User: What surface does this antibody Fv cover on its target, a bacterial DUF2147 domain-containing protein?

Target: MHFLIPAFLALALGVTTLTGGAAAASIEGSWAGGGTVRLKDGGVEKVRCRVKYEPGTGKTFVLYANCAHSNGTFQQSGRVVQRSSSQYTGRLYSEQYSVSGDVSIKVSGSRQTVTAVSPKGSATLTLRKQ

Starting Fv: VH: EVQLVQSGAEVKKPGESLKISCKGSGYKFTADYMGWVRQMPGKGLEWMGIIHIYFSGTRYSPSFQGQVTISADKSITTAYLQWSSLKASDTAMYYCARGISLERTIRYDLWGQGTLVTVSS VL: DIVMTQTPLSSPVTLGQPASISCRSSQSVLRGGIVNNLSWLQQRPGQPPRLLIYEASNRASGVPDRFSGSGAGTDFTLKISRVEAEDVGVYYCMQTVQHPYTFGGGTKVEIK

Backbone model:
Amino acid sequence: MHFLIPAFLALALGVTTLTGGAAAASIEGSWAGGGTVRLKDGGVEKVRCRVKYEPGTGKTFVLYANCAHSNGTFQQSGRVVQRSSSQYTGRLYSEQYSVSGDVSIKVSGSRQTVTAVSPKGSATLTLRKQ
Amino acid sequence: EVQLVQSGAEVKKPGESLKISCKGSGYKFTADYMGWVRQMPGKGLEWMGIIHIYFSGTRYSPSFQGQVTISADKSITTAYLQWSSLKASDTAMYYCARGISLERTIRYDLWGQGTLVTVSS
Amino acid sequence: DIVMTQTPLSSPVTLGQPASISCRSSQSVLRGGIVNNLSWLQQRPGQPPRLLIYEASNRASGVPDRFSGSGAGTDFTLKISRVEAEDVGVYYCMQTVQHPYTFGGGTKVEIK
């Protein structure tokens, strides 16, 4: 009788549901994926990007994007500000092309949708957490 | 606090190699660009090139393409300017400058103290 | 290359009087129709350059309000409303709209 009761108490300690990191939809880290760029002059190109986000001050994150399209590669960097648990907005700058654009990001779990708009066109990308 | 500190003055002979350094501190080194600017004695400023620290991607002025190498070591927050074979005409002050692109444009908001390079027989 | 032309080459000024420096670019520095990629730098004697104005008209942090920039496209002006002794030096305009980035030839401000 007495030995069986201690054994059941030990099983109750086996519940490991605790550390499940719903540290959730943080944008920080590395992401990869692709999408389409629509140029103002009518051109449409596919693009693939690797994007890394690092913390800045407050709710700001620094982003680094390394992208490729059919005619070469390009790099962009910028800053985004967290507006909600799942939404970020900011600006990107491409030193290579001396062009800037507005960016809007929605994060859902390990996926994000990026929309970027500039005077030269627009882009929509889907990225996955790496 | 936020600063760029360059390596000390150099006296060299033609044909020698040289690597000068620019150490950034007090800010997120990888978030920005680093530019290099030449100022020949008694002359104005000349843009030599730029590196994006995070990507290590470089762009050179055509006047300096193939004449110098721009590089960086992120782990010690240091950018470099390097010659494989110095010429007497390389005698100048060399500045590093941080390039930032906060809103829409790049601008050089922070400058090193300069490195004087003297190349003479 | 975009040629940046500054005038005058030298600007001797009486203390407390205004100074005005012109910069003209051979091509527009307004990329993408958004802002002017035009900076003004100050280089005091024996010192590195210092950013004064960016995007043609925005003062950099710590720059006194006696410095102002104006202009758009190809024509730009730096004004010092009342010159002080510490304003002696060479002033450069710089475009960052396309590679290679280029500077004006400089304008020396000195006290007469």

Reply: It covers strands bearing target Glu54, Tyr64, Ser77 and Tyr93, plus the loop around Glu95. Numbering runs sequentially along each chain. Structures and outcomes alike are computed, not measured, with each edit's effect inferred from a modelled interface.

User: What do heavy T30I and light V97I do together?

Reply: They are predicted to be very harmful. Heavy Thr30 originally hydrogen-bonds to target Tyr64, and the light Val97 backbone to target Ser98. The edited design has no reliable placement, so neither edit can be singled out.

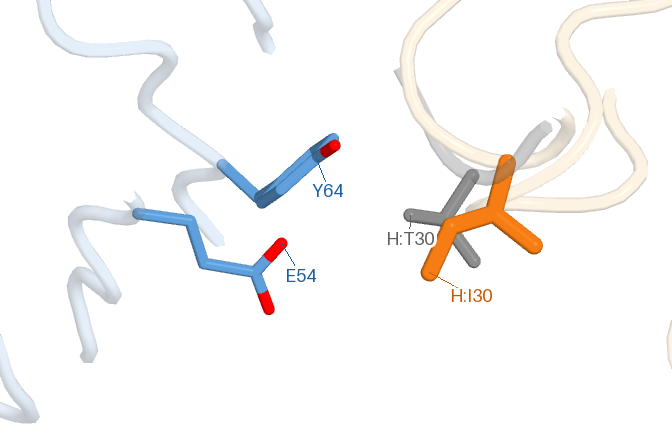
Heavy T30I is shown near target Glu54 and Tyr64, with the old side chain gray, the new orange and the target blue. These views use one predicted model apiece and draw its polar contacts as dashes; the discussion ignores those that don't recur across predictions.

User: And heavy K28L?

Reply: It underperforms badly in silico. Heavy Lys28 lies against target Val62 and forms a salt bridge with Glu54. Leucine cannot pair with that charge, a plausible cause, though its own contacts are uncertain.

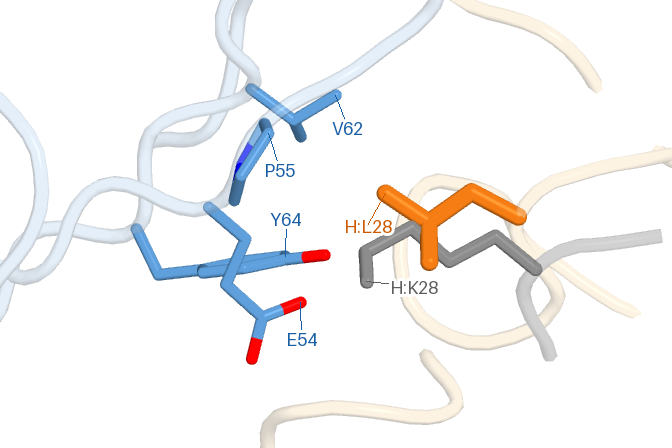
Heavy K28L appears with target Glu54, Pro55, Val62 and Tyr64.

User: What about heavy A31S with heavy T105A?

Reply: That design is predicted to bind more weakly. Heavy Ala31 rests on target Val62, whereas serine only grazes Val62, Tyr64 and Arg79. Heavy position 105 gives up a faint contact with target Tyr93, and heavy Thr30 stops hydrogen-bonding to target Tyr64. Either edit could be responsible.

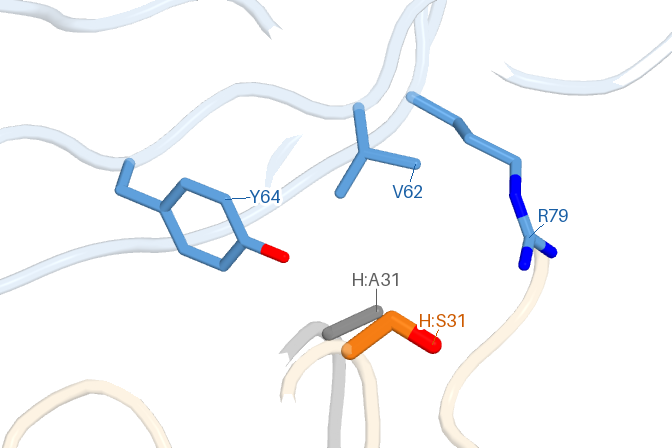
Heavy A31S is drawn with target Val62, Tyr64 and Arg79.

User: How does heavy F55Y fare?

Reply: It is predicted to be very harmful. Heavy Phe55 nestles against target Tyr64, Ala65, Gln75 and Gln76. An added hydroxyl may lack room or a polar partner there, but the new complex is too uncertain to tell.

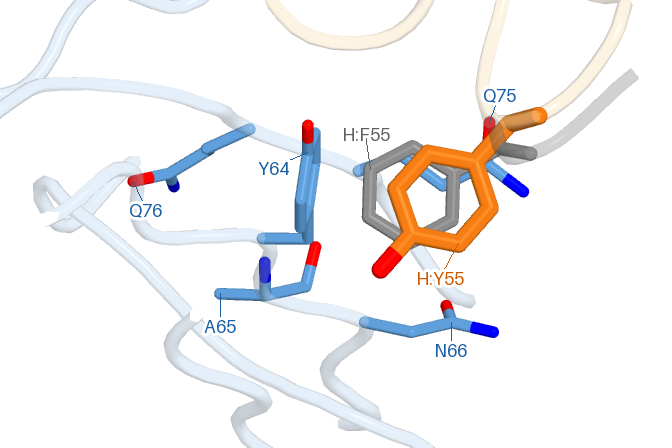
Heavy F55Y is shown with target Tyr64, Ala65, Asn66, Gln75 and Gln76.

User: And heavy T30A plus heavy Y54W?

Reply: Predicted binding is much weaker. Both original residues engage target Tyr64, heavy Thr30 by hydrogen bonding and heavy Tyr54 by packing. Alanine removes a hydroxyl and tryptophan adds bulk, but no dependable structure shows the consequences.

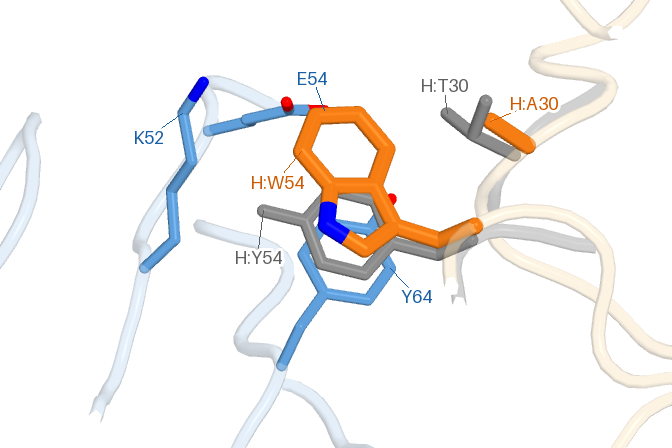
Heavy Y54W and T30A are laid onto the earlier design's pose beside target Lys52, Glu54 and Tyr64.

User: What does heavy G57S do?

Reply: It outperforms the start in silico and becomes the incumbent, the design that subsequent edits build on. Heavy Gly57 has no stable target contact, while serine hydrogen-bonds to target Gln75, which probably explains the gain. Elsewhere, heavy Arg104 gains a backbone hydrogen bond to target Ser100, and heavy Thr30 loses its backbone bond to target Tyr64.

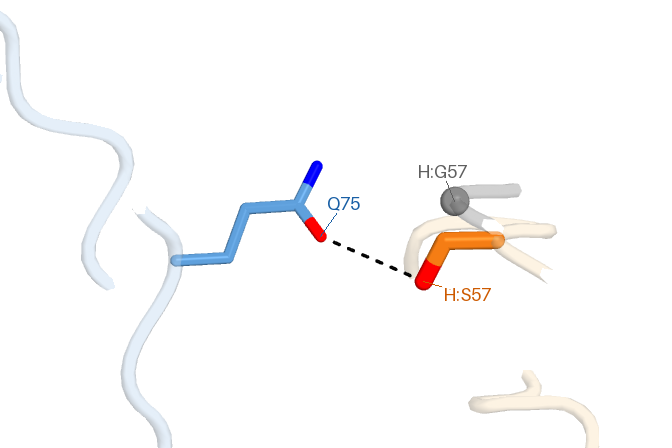
Heavy G57S appears beside target Gln75.

User: What about heavy Y54W without the threonine edit?

Reply: It underperforms the incumbent in silico. Heavy Tyr54 leans on target Tyr64; tryptophan keeps that contact and reaches Lys52 and Glu54, while heavy Phe55 picks up target Gln76. These added contacts do not explain the decline.

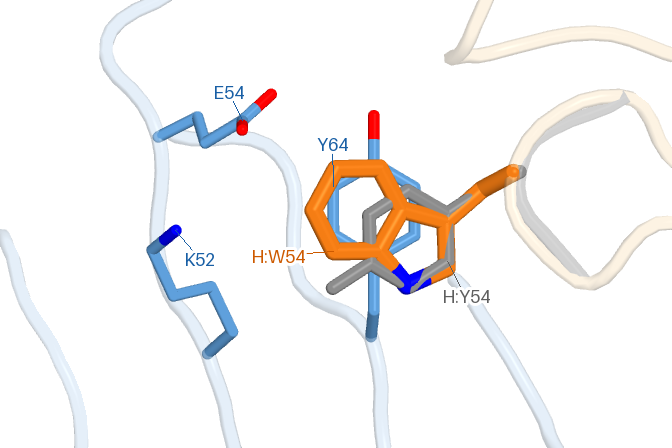
Heavy Y54W is drawn with target Lys52, Glu54 and Tyr64.

User: And heavy Y54D with light T96S?

Reply: The pair is predicted to be very harmful. Aspartate replaces the ring lying against target Tyr64 with a negative charge, perhaps unwelcome near target Glu54. Light Thr96 only brushes target Ser98 beforehand. The design cannot be placed reliably, and the edits' effects remain entangled.

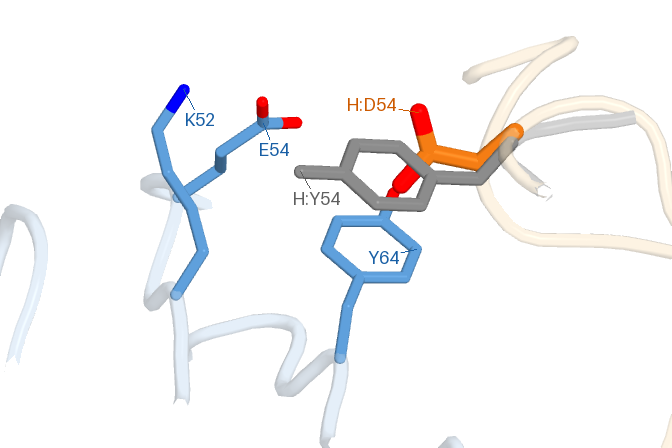
Heavy Y54D is laid onto the earlier design's pose near target Lys52, Glu54 and Tyr64.

User: How about heavy I50L?

Reply: It is predicted to bind more weakly. Heavy Ile50 presses against target Glu95, which leucine hardly reaches. Hydrogen bonds from light Tyr101 to target Glu95 and from heavy Arg104 to target Ser100 disappear. Gains elsewhere, including a salt bridge between heavy Arg59 and target Glu95, apparently fail to compensate, suggesting that side-chain branching matters here.

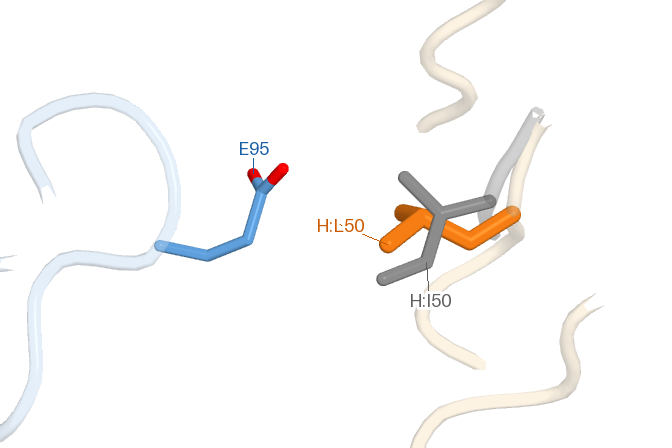
Heavy I50L is shown beside target Glu95.

User: What happens with heavy H52Y?

Reply: It underperforms by a wide margin in silico. Heavy His52 sits against target Tyr64 and hydrogen-bonds to Ser77. Tyrosine still bonds to Ser77 but leaves Tyr64 for target Gln75 and Gln76, bonding to the latter's backbone. Heavy Asp32 also loses a salt bridge with target Arg79, so the larger ring may disturb the surrounding fit.

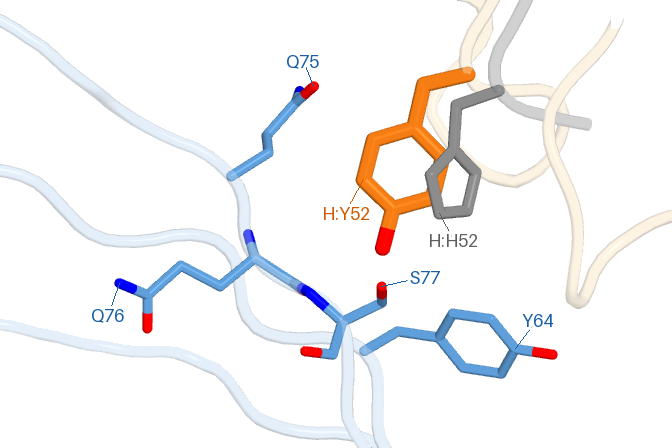
Heavy H52Y appears with target Tyr64, Gln75, Gln76 and Ser77.

User: And heavy I106L with light N37F?

Reply: This design is predicted to bind more tightly, and both edits join heavy G57S in the incumbent. Heavy Leu106 packs against target Tyr93 as isoleucine does. Light Asn37 has no lasting target contact, whereas phenylalanine covers target Tyr93 and Ser98, although light Arg31 stops resting on Ser98. Added aromatic packing is a plausible reason, but neither edit is tested alone.

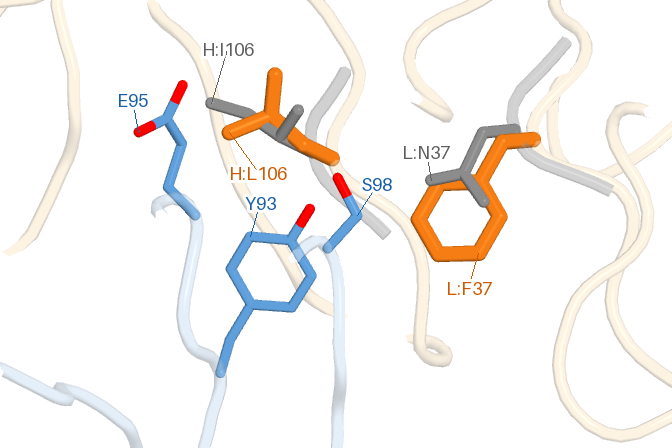
Heavy I106L and light N37F are drawn with target Tyr93, Glu95 and Ser98.

User: What about heavy T30I with light T96A?

Reply: Together they are predicted to be very harmful. Heavy Ile30 touches target Tyr64 but cannot supply threonine's hydrogen bond. Light Thr96 skims target Tyr93 and Ser98, and alanine only Ser98. Every design replacing heavy Thr30 fares much worse, which suggests its hydroxyl matters, though each carries another edit.

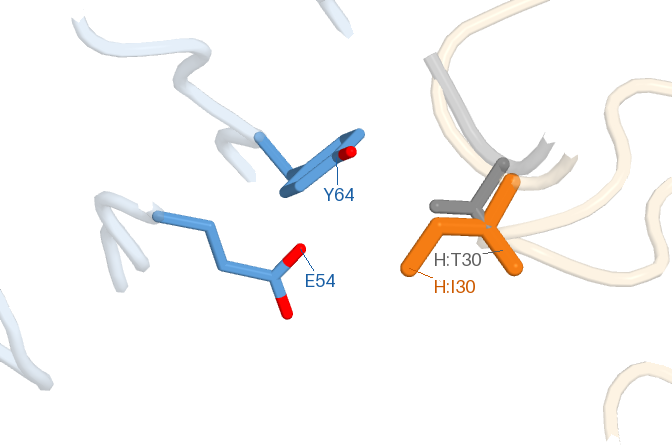
Heavy T30I is shown with target Glu54 and Tyr64.

User: How does heavy R104S fare?

Reply: It is predicted to be harmful. Heavy Arg104 lies against target Arg91 despite their like charges, and its backbone bonds to target Ser100. Serine merely grazes target Tyr93, and light Phe37 loses its packing on that ring. The lost contacts seem to outweigh any relief from repulsion.

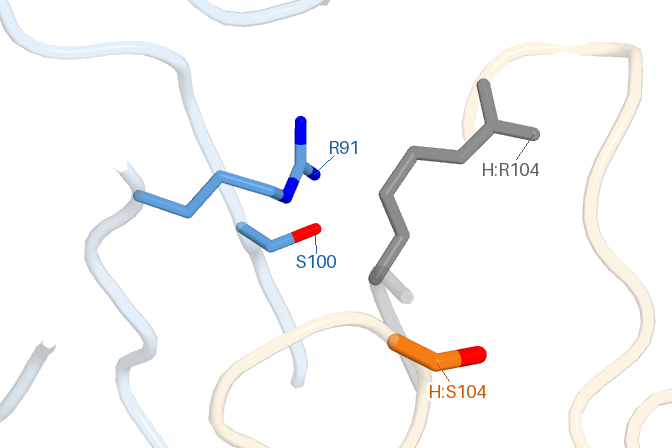
Heavy R104S appears with target Arg91 and Ser100.

User: And heavy F55V?

Reply: It is predicted to bind far more weakly. In the incumbent, heavy Phe55 spans target Tyr64, Ala65, Asn66 and Gln75. Valine yields no trustworthy pose and is probably too small to cover that patch. Since tyrosine also fares badly, the site seems to prefer a plain aromatic ring.

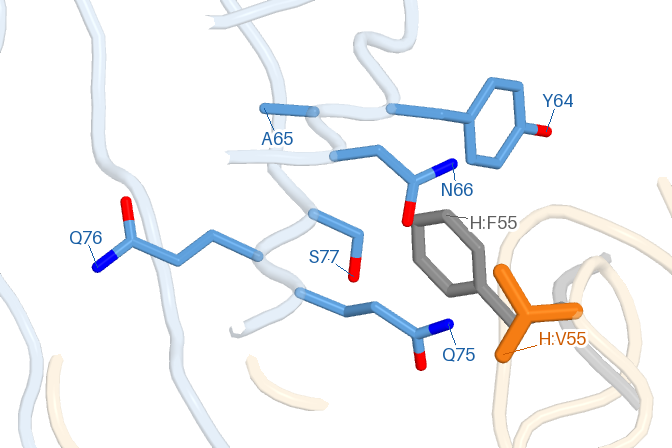
Heavy F55V is laid onto the earlier design's pose with target Tyr64, Ala65, Asn66, Gln75, Gln76 and Ser77.

User: Which design is best overall?

Reply: The incumbent carrying heavy G57S, heavy I106L and light N37F. It far outperforms the start in silico, with a confidently predicted interface.

Its sequence: VH: EVQLVQSGAEVKKPGESLKISCKGSGYKFTADYMGWVRQMPGKGLEWMGIIHIYFSSTRYSPSFQGQVTISADKSITTAYLQWSSLKASDTAMYYCARGISLERTLRYDLWGQGTLVTVSS VL: DIVMTQTPLSSPVTLGQPASISCRSSQSVLRGGIVNFLSWLQQRPGQPPRLLIYEASNRASGVPDRFSGSGAGTDFTLKISRVEAEDVGVYYCMQTVQHPYTFGGGTKVEIK

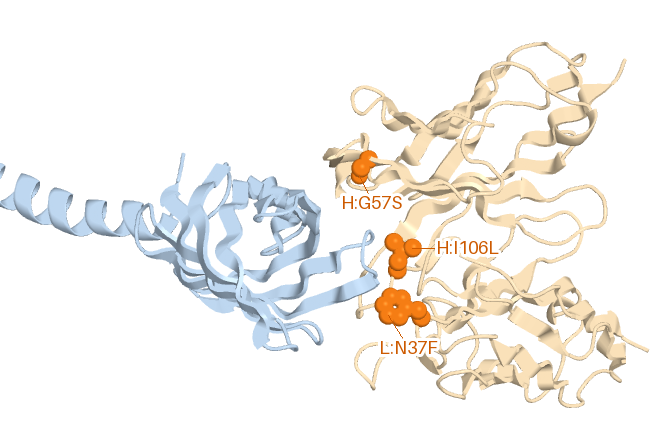
The whole final complex shows the target in pale blue and the binder in pale orange, with side chains that differ from the start as orange spheres.

User: What does this target want from a binder?

Reply: Around target Tyr64, the predictions favor heavy His52, Tyr54 and Phe55 for their ring shapes, and probably the hydroxyl of heavy Thr30. They also favor a positive charge at heavy 28 for target Glu54, and a small hydrogen-bonding residue at heavy 57 for target Gln75.

At target Tyr93, they favor the hydrophobic pair of heavy Leu106 and light Phe37. Target Glu95 suits packing from heavy Ile50 and hydrogen bonds from light His99 and Tyr101, while the long heavy Arg104 is worth keeping beside target Arg91.

They disfavor enlarging the rings at heavy 52 and 54, shrinking or hydroxylating heavy Phe55, and stripping polar partners from target Glu54 or Tyr64. Even a conservative swap, such as leucine at heavy 50, can weaken predicted binding.